Mutational analysis of a minibinder against a MarR family regulator

The binder covers a largely helical surface on a DNA-binding MarR family transcriptional regulator from Eubacteriales. This surface runs from a hydrophobic helix face, past a cluster of charged side chains, to a more polar region of loops and neighbouring helices. All structures and effects described here are predictions, and none rests on a binding measurement.

Target sequence: MANQSGRADEDIFHFLVCVHSALTKPFEDHFRGKFTSLQLNALCVLCANGPMTMSELAASLHTPRQQMSRMIEKLYEEGHIVRSLDTRDRRKIRISVSETTAKEITNGREKFDKALKSALNGFSEADYKDFNAAVRIVNRILTKIPQKE

Starting binder, 73 residues: SLSLWQLTGALYTLAAVVHFEAAGDEENAARARSRMQRLQTAIENGDDERINDILDDESDLELMDEFDRRFRQ

Folding the sequences together gives this model.
């Protein structure tokens, strides 16, 4: 269609919306009323990477230091994170997820994993073939995108 | 530039605008457009804190839930 400029952008748009609807939103909905999406993202990064400094966490989440600090303080007051001294640099505080909250995050991730399995098991043989081909293309292209460190 | 989370959230908001406009749902379309406009302004200003706040705005939860329900079918 001549009036559908940006078709490649439209395909990426639809892909990201589908991924969010099928995977991200169910995970976030599991924690609705308990964590914001930004808080949940921080907790997941900490669970995956272990203890991190404030600077490392802010950089990982692309979040301004002041906003990160306020969020971390709130999570600390609510018992979701713990603080410890950095073994390499005693002037730095390392942030980690409390044992109870880490278990809650793990349970929520299992729901996410089950949603992914369910989405894939519902595919026809042709759908699965198309999906795999598309994922290979996306993975190839994404390895060309520079990562900020 | 935007984090993946910020980009995905903005794109999901735009999808809501497109969907509600196509469905003729003017009340929800207007709400989605307002959210999208606030995001666009924050993005243009490079205001990461504001972007994050808009994406977590609890007043939009019902709007985005309605879009998600309709998008899934």

Binder helix 1 lies against target F13, L16 and V17 and reaches target S37 and L38. Helix 3 meets the target around T36 and Q67, and helix 4 faces target S21, K25 and R32. Each trial mutates the parent sequence, meaning the best design so far, and is judged against it.

Trial 1. With Y12S and L14F installed, the binder is predicted to be far inferior. In the parent's helix 1, Y12 rests against target V17, H20 and S21, and L14 against target F13. The variant has no reliable bound structure. Losing the ring at position 12 or adding bulk at 14 could each be responsible.

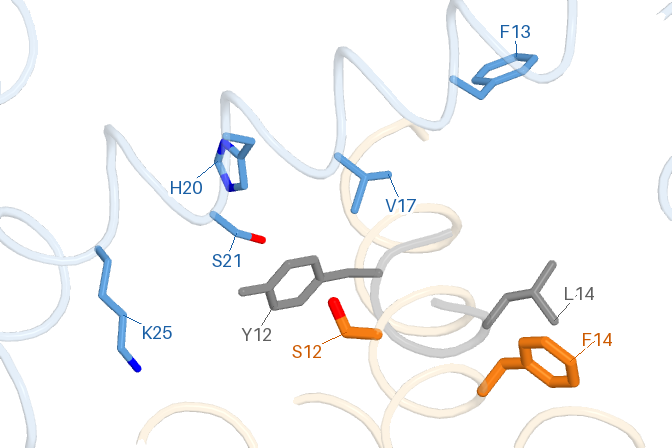
Y12S and L14F beside target F13, V17, H20, S21 and K25, with old side chains in gray, new ones in orange and target residues in blue. Throughout, dashed lines are the polar contacts of just the one model drawn; some don't hold up in repeat predictions, and the text doesn't count them.

Trial 2. The predicted effect of D68E on binding is a reduction. D68, in binder helix 4, hydrogen bonds to target S21 and lies against target K25. The variant cannot be placed with confidence. Glutamate keeps the charge but adds a methylene group, which suggests that reach matters here.

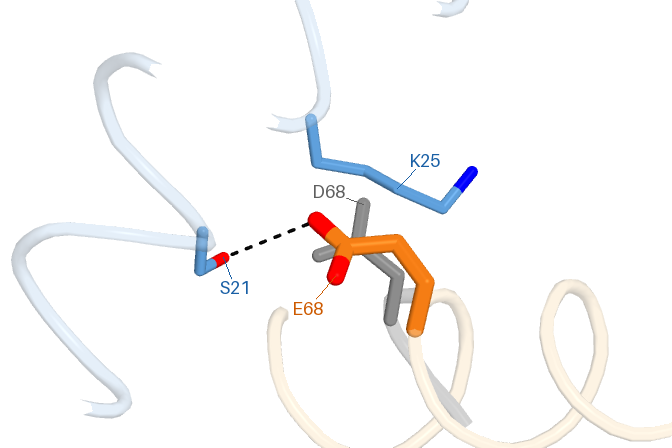
D68E beside target S21 and K25.

Trial 3. With L11A introduced, the computed affinity for the target rises. Alanine in helix 1 touches target F13 and L16, just as leucine does. Elsewhere, binder E49 gains contact with target P64, while binder F71 leaves target C18. A smaller side chain may let the helix settle more comfortably. L11A joins the parent sequence.

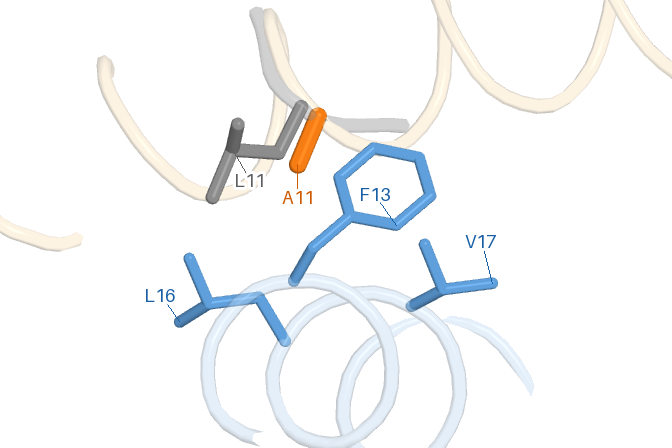
L11A beside target F13, L16 and V17.

Trial 4. If S1W and D68S are introduced, the predicted verdict for binding is impairment. Binder S1 hydrogen bonds to the backbone of target K148, whereas tryptophan only grazes target H62. Serine at binder position 68 still touches target K25 but lacks the hydrogen bond to target S21. Binder N52 also loses its bond to target T63. Either mutation could carry the cost.

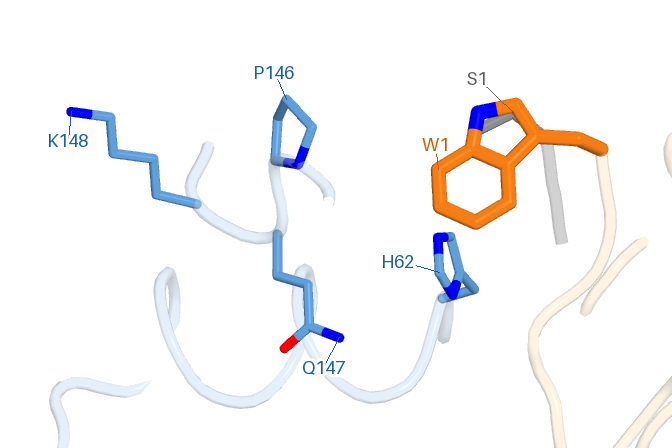
S1W with target H62, P146, Q147 and K148.

Trial 5. With L4Q and A11E installed, the binder is expected to be far inferior. In helix 1, L4 only brushes target L16 and L142, while A11 sits against target F13 and L16. No dependable pose emerges for the variant. A carboxylate pressed onto hydrophobic side chains is a plausible cause, although L4Q may contribute.

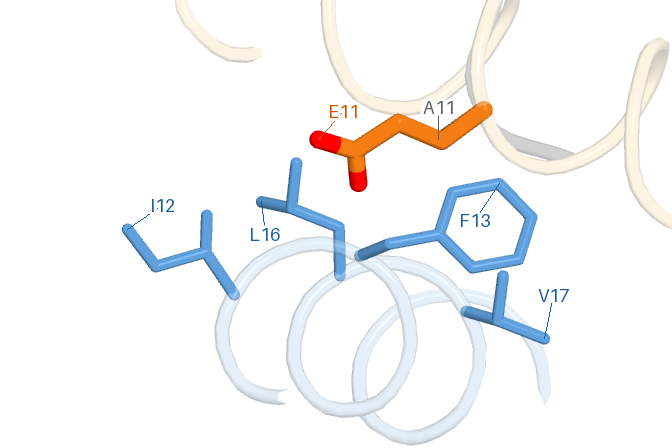
A11E laid onto the parent's pose, with target I12, F13, L16 and V17.

Trial 6. The modelled effect of D65Y on binding is a large reduction. D65, in binder helix 4, forms salt bridges with target K25 and R32, despite lying near the like charge of target D29. The variant's placement is uncertain, but neutral tyrosine cannot make either bridge, which probably explains the loss.

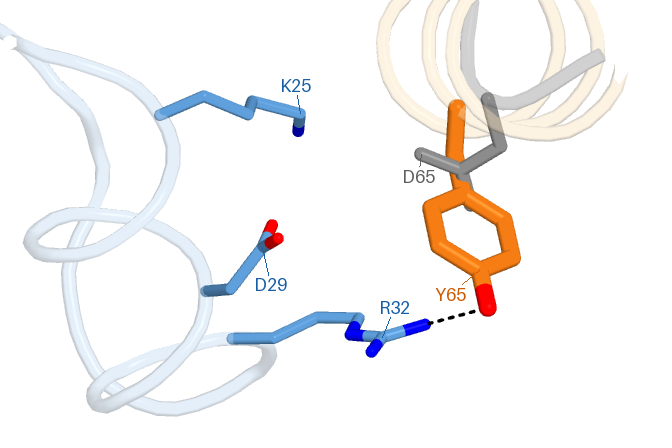
D65Y beside target K25, D29 and R32.

Trial 7. With Y12F introduced, the predicted affinity rises. Phenylalanine keeps the contacts with target V17, H20 and S21 and adds target K25, while binder F71 regains target C18. The two side chains differ only by a hydroxyl group, so the ring appears to be the useful part and may fit better alone. Y12F is carried forward.

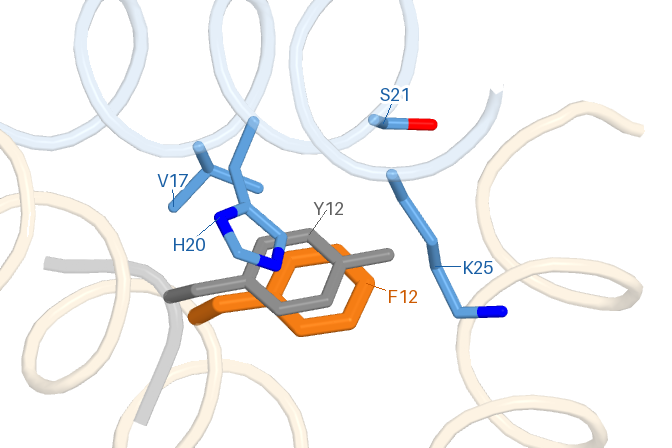
Y12F beside target V17, H20, S21 and K25.

Trial 8. If W5R is introduced, the computed verdict is severe impairment. W5, in binder helix 1, lies against target S37 and L38 and hydrogen bonds to target E28. Arginine could in principle pair with that glutamate, yet the variant finds no convincing bound position. The site seems to need the broad, rigid indole, which combines packing with a hydrogen bond donor.

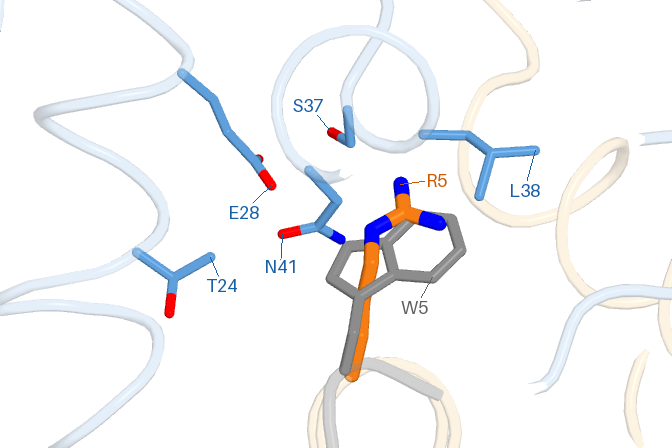
W5R laid onto the parent's pose, with target T24, E28, S37, L38 and N41.

Trial 9. With V18R and D48M installed, the binder is predicted to be superior. In helix 1, V18 has no steady partner, whereas arginine forms a salt bridge with target E10 and leans on target F13. In helix 3, methionine replaces aspartate against target P64, plausibly a better match for that nonpolar ring. Binder W5 gains target N41, binder Q6 hydrogen bonds to the backbone of target H62, and binder F71 loses target C18. Both mutations enter the parent sequence, though their separate contributions are unknown.

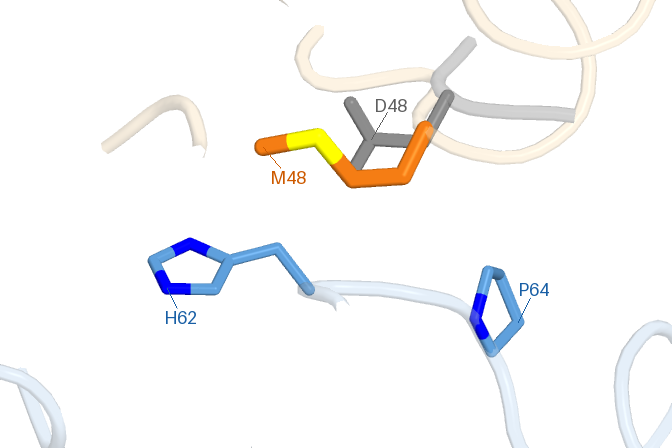
D48M beside target H62 and P64.

Trial 10. The predicted effect of L7I on binding is neutral. Either isomer in helix 1 only skims target L16, so side chain branching seems to matter little. Binder F71 picks up target C18, while binder T8 loses target V19 and H20. The parent sequence keeps L7.

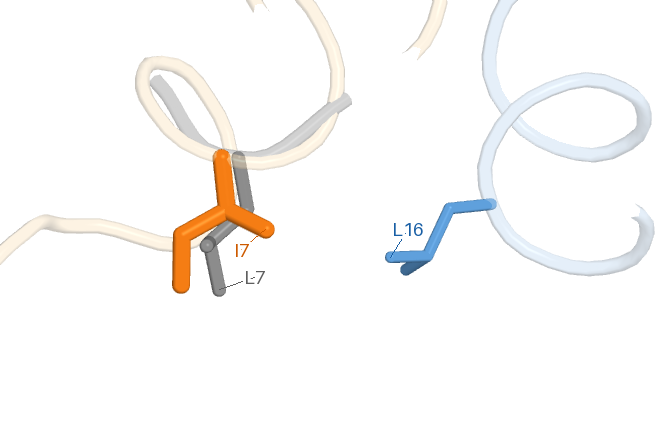
L7I beside target L16.

Trial 11. With L4Q and A11S introduced, the computed affinity falls sharply. In the parent, L4 lightly touches target L16, and A11 meets target F13 and L16. The variant has no trustworthy pose. Even a small polar group may be unwelcome on this patch, but both polar replacements of A11 come with L4Q, so the blame cannot be assigned.

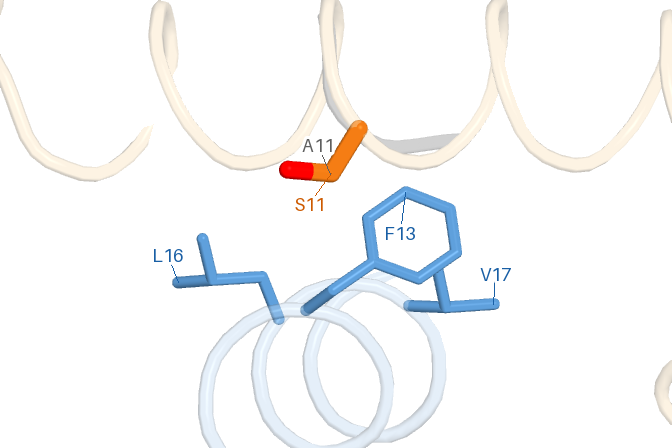
A11S laid onto the parent's pose, with target F13, L16 and V17.

Trial 12. If N52D is introduced, binding is expected to be greatly impaired. N52, in binder helix 3, contacts target L38 and hydrogen bonds to target T63 and Q67. Aspartate retains only the last of these. Binder S1 and S3 also lose target H62, and binder W5 loses target L38 while gaining target T24 and E28. Exchanging the amide's donor for a charge apparently unsettles the whole neighbourhood.

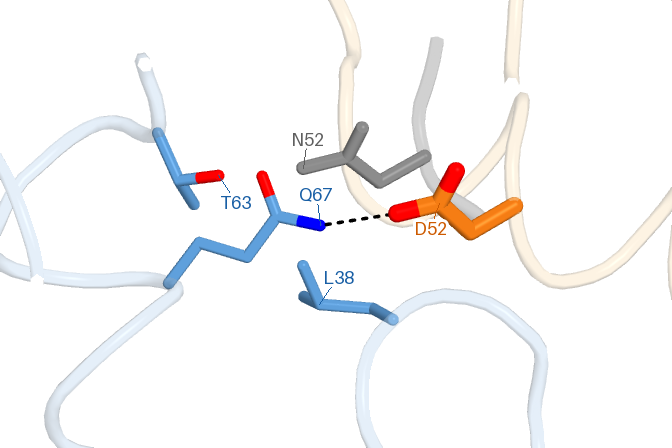
N52D beside target L38, T63 and Q67.

Trial 13. With D56I installed, the binder is predicted to be inferior. D56, in helix 3, touches target T36 and S37 and hydrogen bonds to the backbone of target S37 and L38, as well as to that serine's hydroxyl. Isoleucine keeps only the contact with target T36, and binder W5 loses target N41. A new bond from the backbone of binder E49 to target Q67 does not seem to compensate.

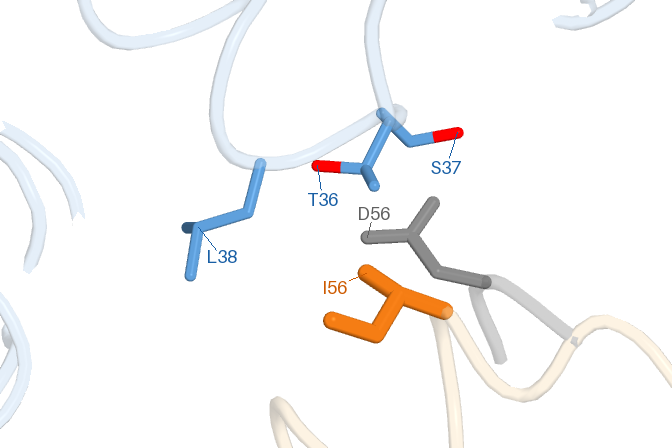
D56I beside target T36, S37 and L38.

Trial 14. The computed effect of F12D on binding is a large reduction. Binder F12 covers target H20, S21 and K25, and the variant cannot be positioned reliably. Although a lysine is close by, a short acidic side chain appears to be no substitute for the ring, in keeping with the result for the variant containing Y12S.

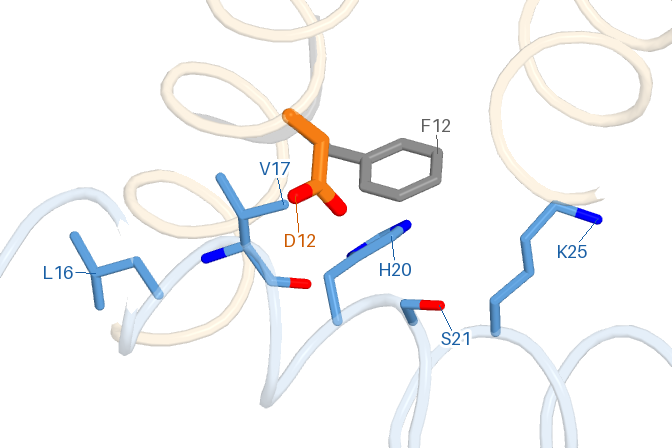
F12D laid onto the parent's pose, with target L16, V17, H20, S21 and K25.

Trial 15. With D68W introduced, the modelled affinity falls. Tryptophan spreads over target V17, H20, S21 and K25 but gives up the hydrogen bond to that serine. Binder T8 loses target V19 and H20, and target L16 now touches binder F12 instead of A11. Taken with the glutamate and serine variants, this suggests a site fitted to a short carboxylate.

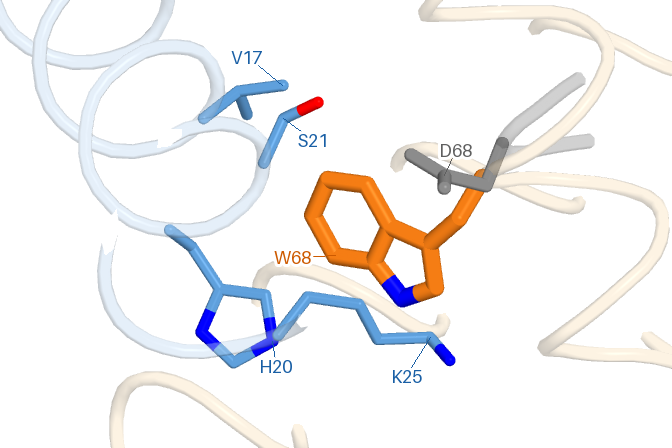
D68W beside target V17, H20, S21 and K25.

Trial 16. If R72Q is introduced, the predicted verdict is essentially no change. R72, in binder helix 4, hydrogen bonds to the backbone of target S21, which glutamine scarcely reaches. That bond therefore seems to contribute little. The parent sequence keeps R72.

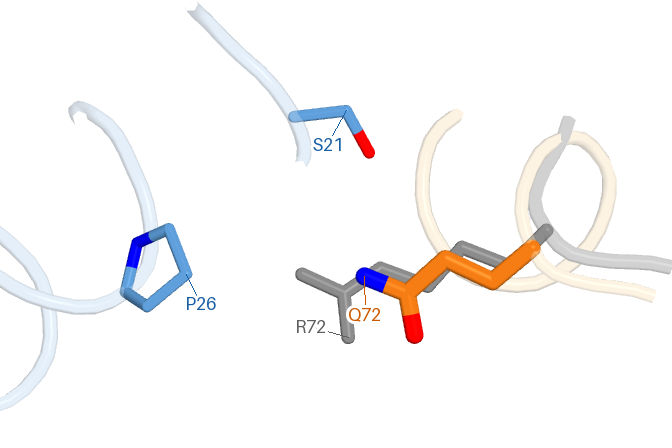
R72Q beside target S21 and P26.

Trial 17. With D65L installed, the binder is expected to be far inferior. The salt bridges to target K25 and R32 give way to glancing contacts. Binder T8, F12 and A15 lose target V19, K25 and F13, respectively, and binder D68 approaches the like charge of target D29. Since both leucine and tyrosine fare badly, the missing charge is the likely common cause.

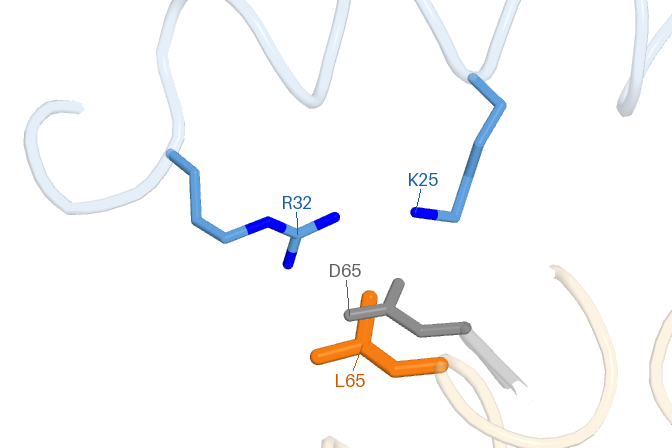
D65L beside target K25 and R32.

The best design in the series carries L11A, Y12F, V18R and D48M. Its interface is modelled with confidence, and it is predicted to bind far better than the starting binder.

Final sequence: SLSLWQLTGAAFTLAAVRHFEAAGDEENAARARSRMQRLQTAIENGDMERINDILDDESDLELMDEFDRRFRQ

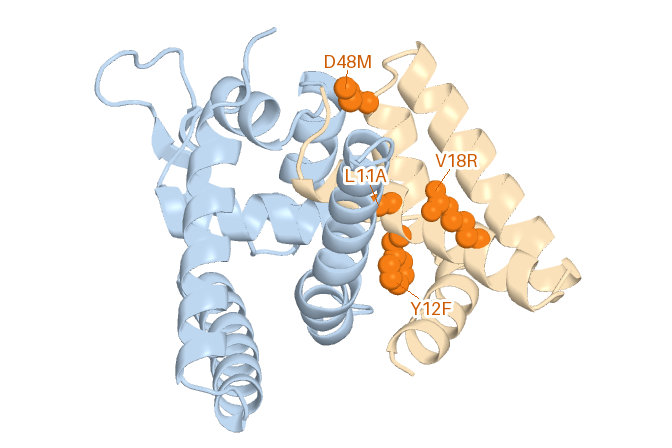
The final complex, with the target in pale blue, the binder in pale orange and the side chains that differ from the start as orange spheres.

Along binder helix 1, the predictions favor tryptophan at position 5, alanine over leucine at 11, and phenylalanine at 12. They also favor arginine at 18, facing target E10, together with methionine at 48, facing target P64, although these are tested only as a pair. Binder positions 7 and 72 tolerate the substitutions tried.

On helices 3 and 4, the predictions favor closely matched polar groups: asparagine at 52 for target T63 and Q67, aspartate at 56 for target S37 and L38, aspartate at 65 for target K25 and R32, and aspartate at 68 for target S21. They argue against removing the rings at binder positions 5 and 12, placing an acid at 52, making 56 or 65 hydrophobic, enlarging 68, or combining a polar residue at 11 with glutamine at 4.